Side-chain requirements for a nanobody against a glyoxalase-family protein

A glutamine at the end of a short helix is the most distinctive residue of the site considered here, offering a partner both its side-chain amide and its backbone. It belongs to a glyoxalase/fosfomycin resistance/dioxygenase domain-containing protein from Actinomycetes, and lies near a phenylalanine-bearing loop and the face of a β-sheet. The binder is a 117-residue nanobody. All structures and binding outcomes described here come from computation rather than measurement.

Target sequence: MTHNLATYLALPGNTKEAMTHWQEVFGGELQLLTYAQTGFDMPAISQDAIAHSTLTTPGGTIAAGDAIPEEHSNPIRDTVYSLLYTTDTPDEARDLIAKLVAGGGDEGMPFAQAPWGGYYGQVFDRFGVMWAFSCE

Starting nanobody sequence: QVQLVESGGGLVQAGGSLRLSCAASGITSRILAMAWYRQDPGKQRALVARIYYNGSTKYDDSVKGRFTISRDNAKNTVHLQMNSLKPEDTAVYYCNAVAKFMATDYWGQGTQVTVSS

Co-folded model of the target and the binder:
């Protein structure tokens, strides 16, 4: 593979917590690699910070790492970006949404039948990340 | 062009040993982690062992004490010493490397390990 497009989140120091929560919600294999494990000396970043992580869910792979401190004020909430997760049934999406809300998130657009057919909804998790869910 | 080439797989009787090797080429940056994964038919790949650039390791519980992962950072090679092999260790074993932040891992083509009872 010579070309690749991937989802990457530069999180404000909480990558381990966020990726662990997302593993609890979506399942899948979580890889975490700290700056200490890389052997790179990054004076502005804690050696326990996450330099690289991936979560491989049934719906795809998310990558994330801890941003440098100057980027911690970058907005997560109130952007145009969301992570779209498509499920096989509406109940699967409802279960995932419920887990995100139970974990401290809040409902955005209620999950319901959409004007274009199928089901659609949006939820913000406790980290401010918007998740969109769709199902036919 | 990045290539991960595995060797050392094969057929062995229960209680025996195998040594898997993987050589990475075409990577100019530091390889941050190397690992061995296994894949059973109809299942997703599962981590067996990982070794990081700093030398720390992680093992699946089912192989602790029997398998040892090691790496040679100068040669960009990783090895899996598989001792006290059991029939349930039968699988295709894949080499994996993390060499770039914010990118997917590199994978080898796999090597079959078959442990007969």

Numbering is sequential along each chain and follows no antibody scheme. In the starting design, Tyr53 and Asn54 of the binder's CDR2 form backbone-to-backbone hydrogen bonds with that glutamine, Gln37. In CDR1, Arg30 and Leu32 meet the target around Thr38 and Phe40. Framework Tyr37 and CDR2 Arg50 hydrogen-bond to target Glu29 and Gln31 respectively, while CDR3 reaches target Ala51 and Tyr8. Each variant is built on, and compared with, the best design so far, termed the incumbent.

The variant R30S/M102R is expected to be a much weaker binder. In the incumbent, Arg30 hydrogen-bonds to the backbone of target Thr38 and Gly39 and lies against Phe40, while CDR3 Met102 rests on target Tyr8. Serine lacks arginine's reach, and Arg102 brings charge to a largely nonpolar contact. Either could be responsible, but the variant cannot be placed reliably on the target.

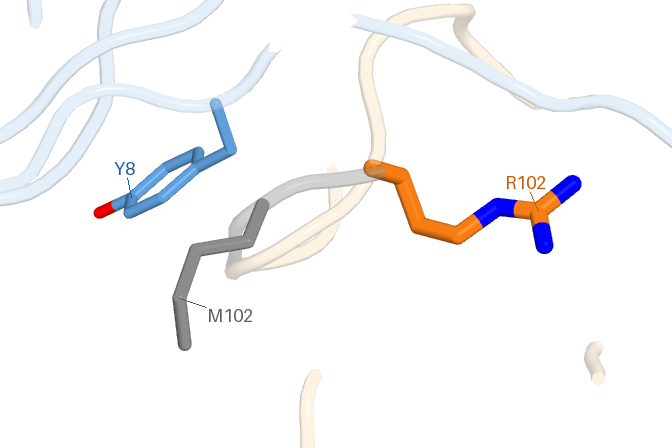
M102R is shown beside target Tyr8, with the old side chain in gray, the new one in orange and the target in blue. Each close-up shows one of several predicted models, with close polar atoms joined by dashes; the text goes by what most predictions agree on, which may be fewer bonds.

With Y52H/S56L, both in CDR2, predicted binding is sharply reduced. Binder Tyr52 lies against target Leu33 and Gln37, and binder Ser56 grazes Gln37. The substitutions put a more polar ring and a larger hydrophobic group beside that glutamine, but no dependable complex emerges to show which is at fault.

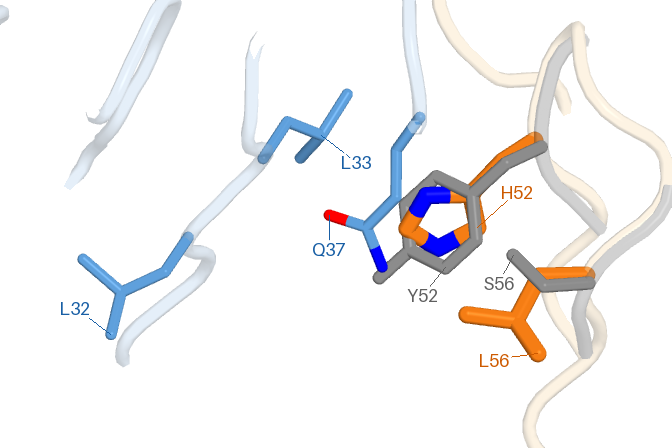
Y52H/S56L is shown with target Leu32, Leu33 and Gln37.

The modelled interaction also gets much weaker with Y52L/A103Y. Leucine replaces the flat ring beside target Leu33 and Gln37 with a branched chain, and a large phenol replaces CDR3 Ala103, which only brushes target His52. The variant's position is uncertain, so a poor fit at either place remains a conjecture.

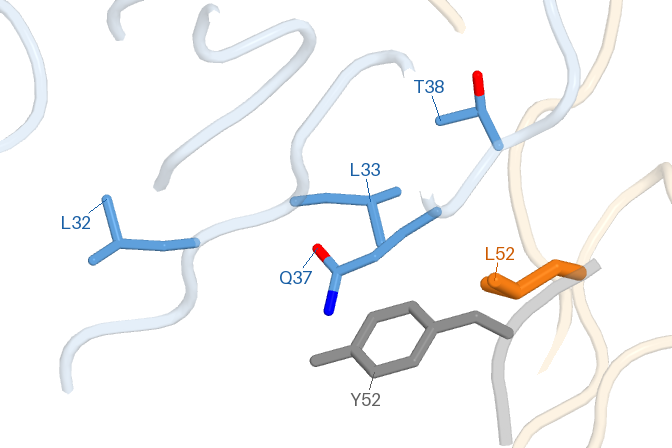
Y52L is shown among target Leu32, Leu33, Gln37 and Thr38.

For S56D/D105V, predicted binding is greatly reduced. Binder Ser56 and CDR3 Asp105 make only marginal contact with target Gln37 and Gln31 respectively, and the variant has no reliable binding geometry. The pair moves a negative charge from CDR3 to CDR2, but the contacts do not explain so large a loss.

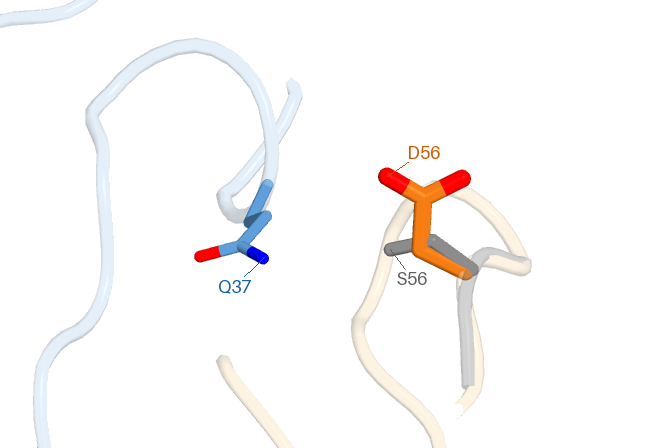
S56D is shown near target Gln37, with the variant superimposed on the earlier design's pose.

The R30S/F101G variant is expected to be a weaker binder. Ser30 still touches target Phe40 but loses arginine's hydrogen bonds to the Thr38 and Gly39 backbone. In CDR3, Gly101 gives up phenylalanine's contact with target Ala51 and finds no lasting replacement. Both shortened residues plausibly contribute.

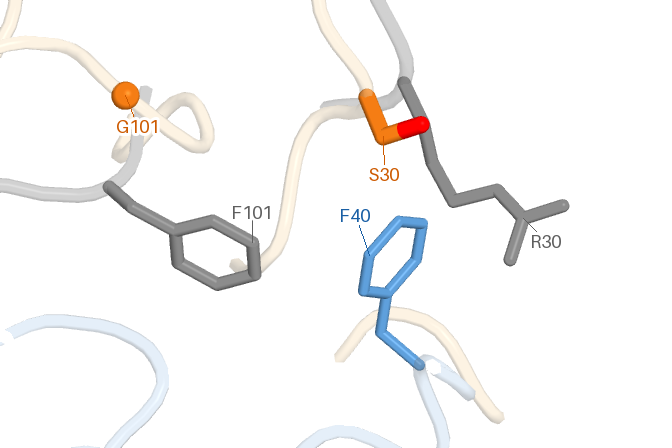
R30S/F101G is shown with target Phe40, the old binder being overlaid on the new pose.

With F101Y/A103T, predicted binding is essentially unchanged. The binder's ring at position 101 moves from target Ala51 to Tyr8. Thr103, which offers both a hydroxyl and a methyl group, hydrogen-bonds to target Asn4 and touches Ala6, and binder Leu32 gains contact with target His52. These new contacts bring no clear advantage, and the starting design remains the incumbent.

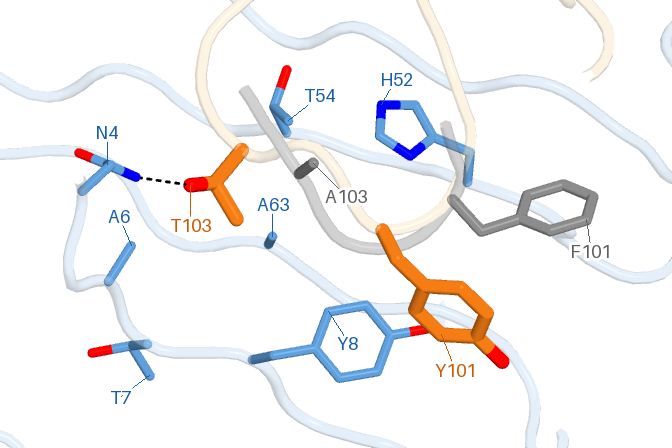
F101Y/A103T is shown with target residues including Asn4, Ala6, Tyr8 and His52.

The modelled interaction gets stronger with Y52T/A99F. Thr52 keeps the contact with target Gln37 but not that with Leu33, which binder Ala33 now meets. CDR3 Phe99 lightly touches target His52, whereas alanine had no consistent partner. Binder Leu32 also reaches His52, and binder Lys100 hydrogen-bonds to the backbone of target Ala51. A smaller residue at position 52 may let the neighbouring loops settle closer, although its effect cannot be separated from that of Phe99. Both substitutions are carried forward.

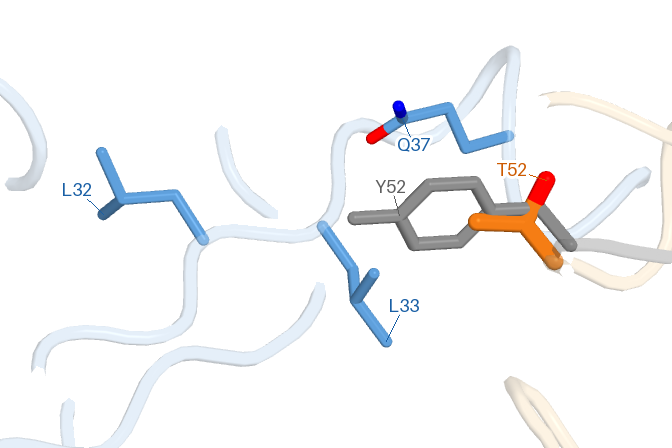
Y52T is shown with target Leu32, Leu33 and Gln37.

On this background, R50I/T52A is expected to be a stronger binder. The incumbent's Arg50 forms a salt bridge with target Glu29 and a hydrogen bond to Gln31, whereas Ile50 merely skims Gln31. Ala52 stays against target Gln37, which gains a hydrogen bond with binder Ser56. Elsewhere, binder Tyr37 loses its bond to Glu29 and binder Leu32 leaves target Leu33. Polar contacts must repay the cost of displacing water, so those lost may be worth less than a closer fit around Gln37. This variant becomes the incumbent.

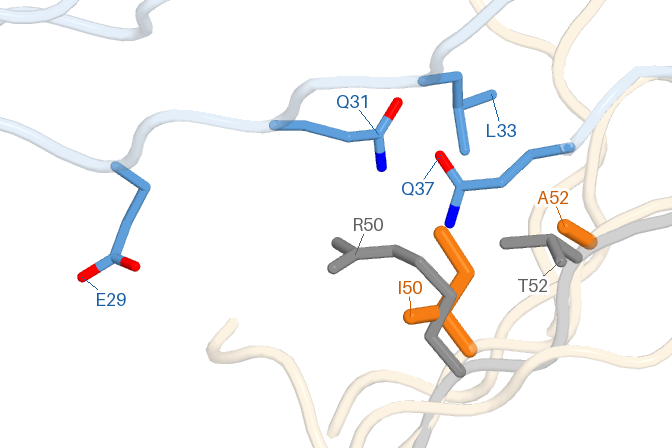
R50I/T52A is shown with target Glu29, Gln31, Leu33 and Gln37.

With R30S/F99A, the modelled interaction gets far weaker. The pair removes the arginine that holds the backbone of target Thr38 and Gly39, together with the ring near target His52, and no trustworthy complex results. Every variant containing R30S fares worse, which suggests that the arginine matters, though it is never replaced alone.

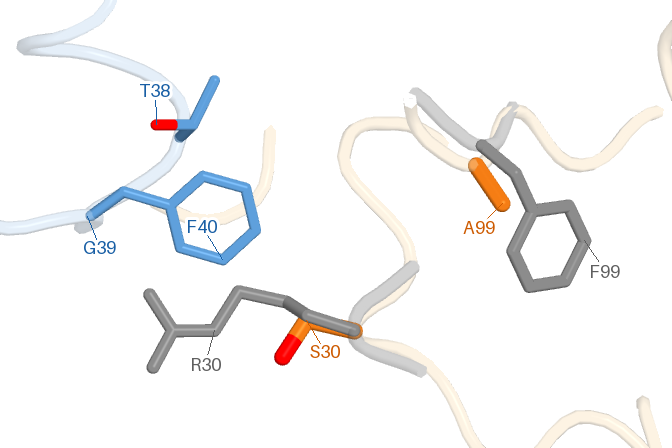
R30S/F99A is shown with target Thr38, Gly39 and Phe40.

Predicted binding is strongly reduced by L32F/V98I. Binder Leu32 sits among target Thr38, Phe40 and His52, and phenylalanine keeps the first two but exchanges His52 for Ala51. CDR3 Ile98 retains valine's contact with His52 and adds target Leu33. The nanobody as a whole sits differently, suggesting that the original arrangement has little room for the added bulk, even though it remains hydrophobic.

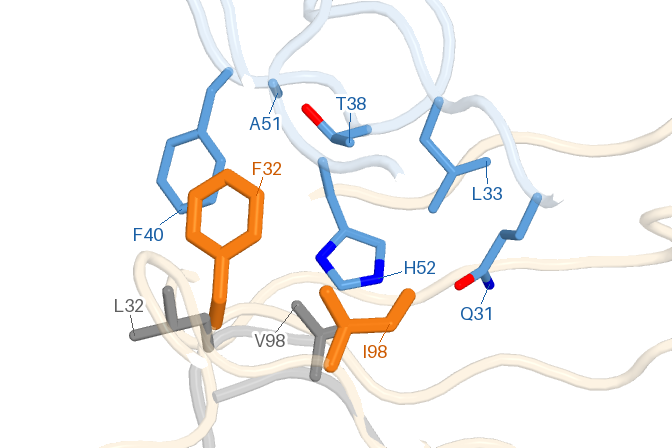
L32F/V98I is shown with target Gln31, Leu33, Thr38, Phe40, Ala51 and His52, the old binder being overlaid on the new pose.

The Y53N/A103S variant is expected to be a much weaker binder. Asn53 preserves the backbone pairing with target Gln37 and adds a hydrogen bond to the Thr38 backbone, but loses tyrosine's contact with Gly39. Ser103 hydrogen-bonds to target Asn4, which alanine simply rests against. Meanwhile binder Arg30 loses its bonds to Thr38 and Gly39. One reading is that the tyrosine ring helps hold the arginine in place, a role the new polar contacts cannot replace.

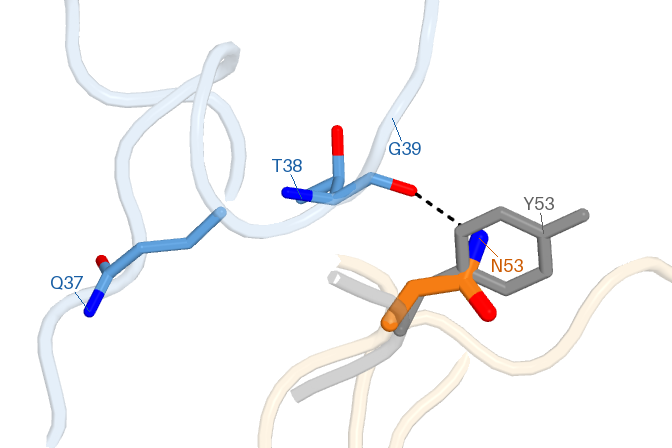
Y53N is shown beside target Gln37, Thr38 and Gly39.

With L32R/Y53T, predicted binding is reduced. Arg32 keeps only target Phe40 from among leucine's partners, and Thr53 makes no persistent contact, losing even the backbone bond to target Gln37. The binder adopts a different orientation, perhaps because a charged chain suits the leucine's niche poorly, or because threonine cannot cover the surface that tyrosine does.

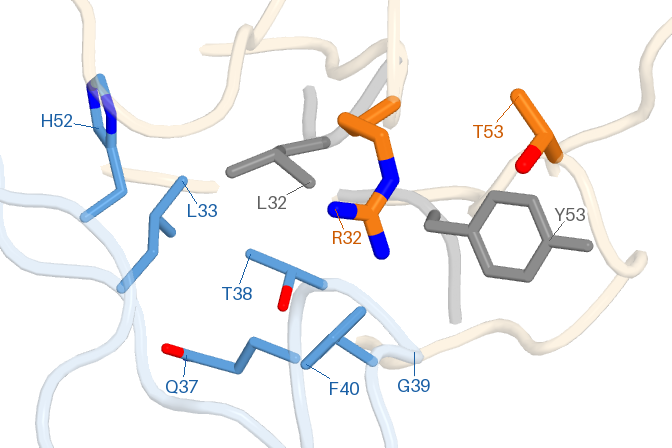
L32R/Y53T is shown with target Leu33, Gln37, Thr38, Gly39, Phe40 and His52.

With A103F/Y106R, predicted binding is improved. Where Ala103 touches target Asn4, Phe103 spreads over Ala6, Tyr8, His52, Thr54 and Ala63 on the target's strands. CDR3 Arg106 just reaches target Met1, whereas tyrosine had no stable contact. Binder Tyr37 regains its hydrogen bond to target Glu29, and binder Lys100 loses one to target Tyr35. Burial of the phenyl ring is the likeliest source of the gain, though it is not tested alone. The earlier A103Y variant differs in its hydroxyl, its partner substitution and its background, so an aromatic ring here is no guarantee. Both substitutions enter the incumbent.

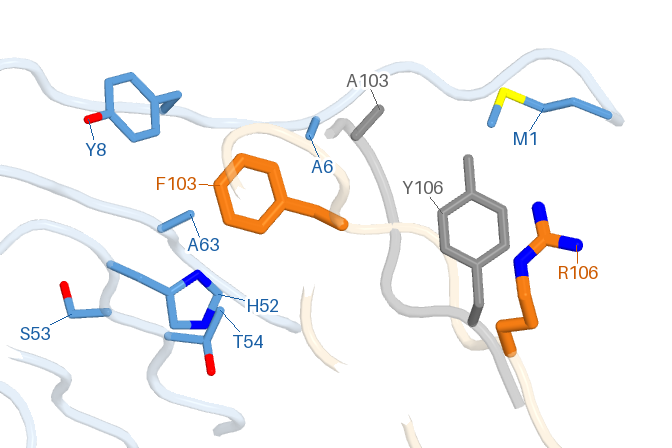
A103F/Y106R is shown with target Met1, Ala6, Tyr8, His52, Ser53, Thr54 and Ala63.

The modelled interaction gets much weaker with R30W/Y53S. Both original residues engage target Thr38 and Gly39. Tryptophan cannot reproduce arginine's flexible array of hydrogen-bond donors, and serine lacks tyrosine's broad ring. The hold on this segment probably suffers, although the variant's placement is too uncertain to confirm it.

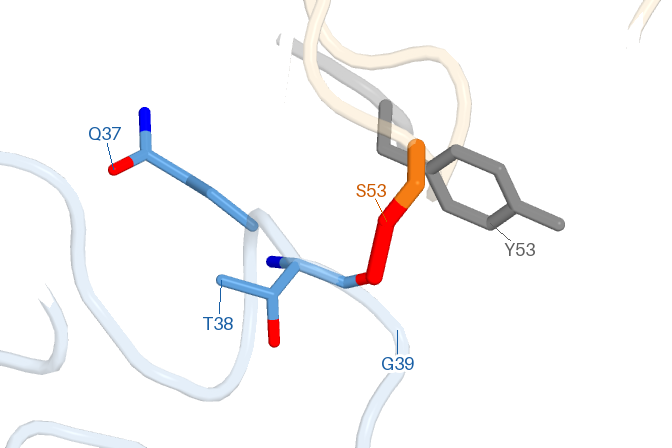
Y53S is shown with target Gln37, Thr38 and Gly39.

The Y53S/R106G variant is expected to be a far weaker binder. It yields no dependable complex, so only the old contacts offer guidance. Binder Arg106 scarcely meets target Met1, which makes the loss of the Tyr53 ring from target Thr38 and Gly39 the more plausible cause, although glycine may also loosen CDR3.

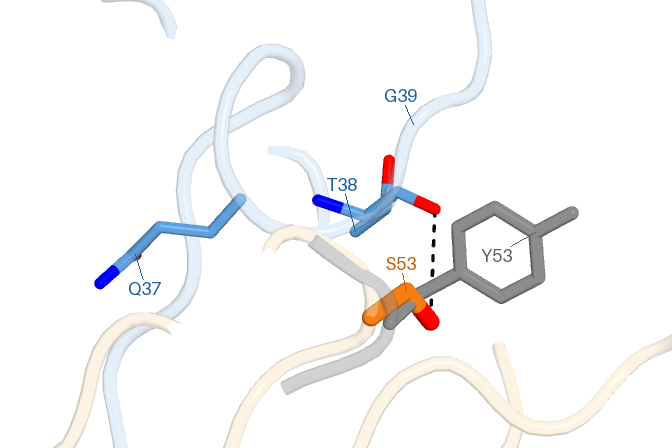
Y53S is shown for this variant beside target Gln37, Thr38 and Gly39.

The best design overall carries R50I/Y52A/A99F/A103F/Y106R. It is expected to be a much stronger binder than the starting nanobody, and its interface is modelled with confidence.

Final nanobody sequence: QVQLVESGGGLVQAGGSLRLSCAASGITSRILAMAWYRQDPGKQRALVAIIAYNGSTKYDDSVKGRFTISRDNAKNTVHLQMNSLKPEDTAVYYCNAVFKFMFTDRWGQGTQVTVSS

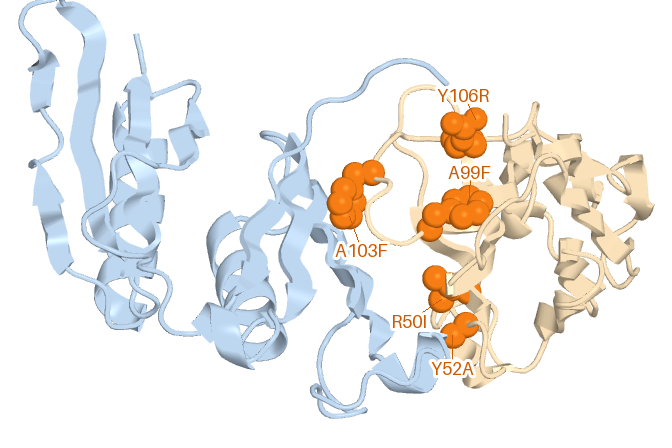
The whole final complex is shown with the target in pale blue, the binder in pale orange and the side chains that differ from the start as orange spheres.

The predictions favor a binder that holds the end of the target's helix and the following loop while covering the adjacent strands. At the helix and loop, they favor arginine at binder position 30 to bond with the Thr38 and Gly39 backbone, leucine at 32 to fit among Thr38, Phe40 and His52, and tyrosine at 53 to cover Thr38 and Gly39. Target Gln37 is held by the backbone of binder residues 53 and 54 and by Ser56, with a small residue at 52 alongside. Isoleucine at 50, introduced together with Ala52, indicates that the salt bridge to target Glu29 is dispensable. On the strands, the preferred CDR3 places Val98 and, more loosely, Phe99 at target His52, Phe101 on Tyr8, and Phe103 across the patch from Ala6 to Ala63.

Because the substitutions come in pairs, these individual preferences remain inferences. Within that limit, the predictions argue against replacing binder Arg30, shrinking Tyr53, adding bulk or charge around Leu32, or putting leucine or aspartate at position 56. They appear to reward close fit more consistently than additional hydrogen bonds.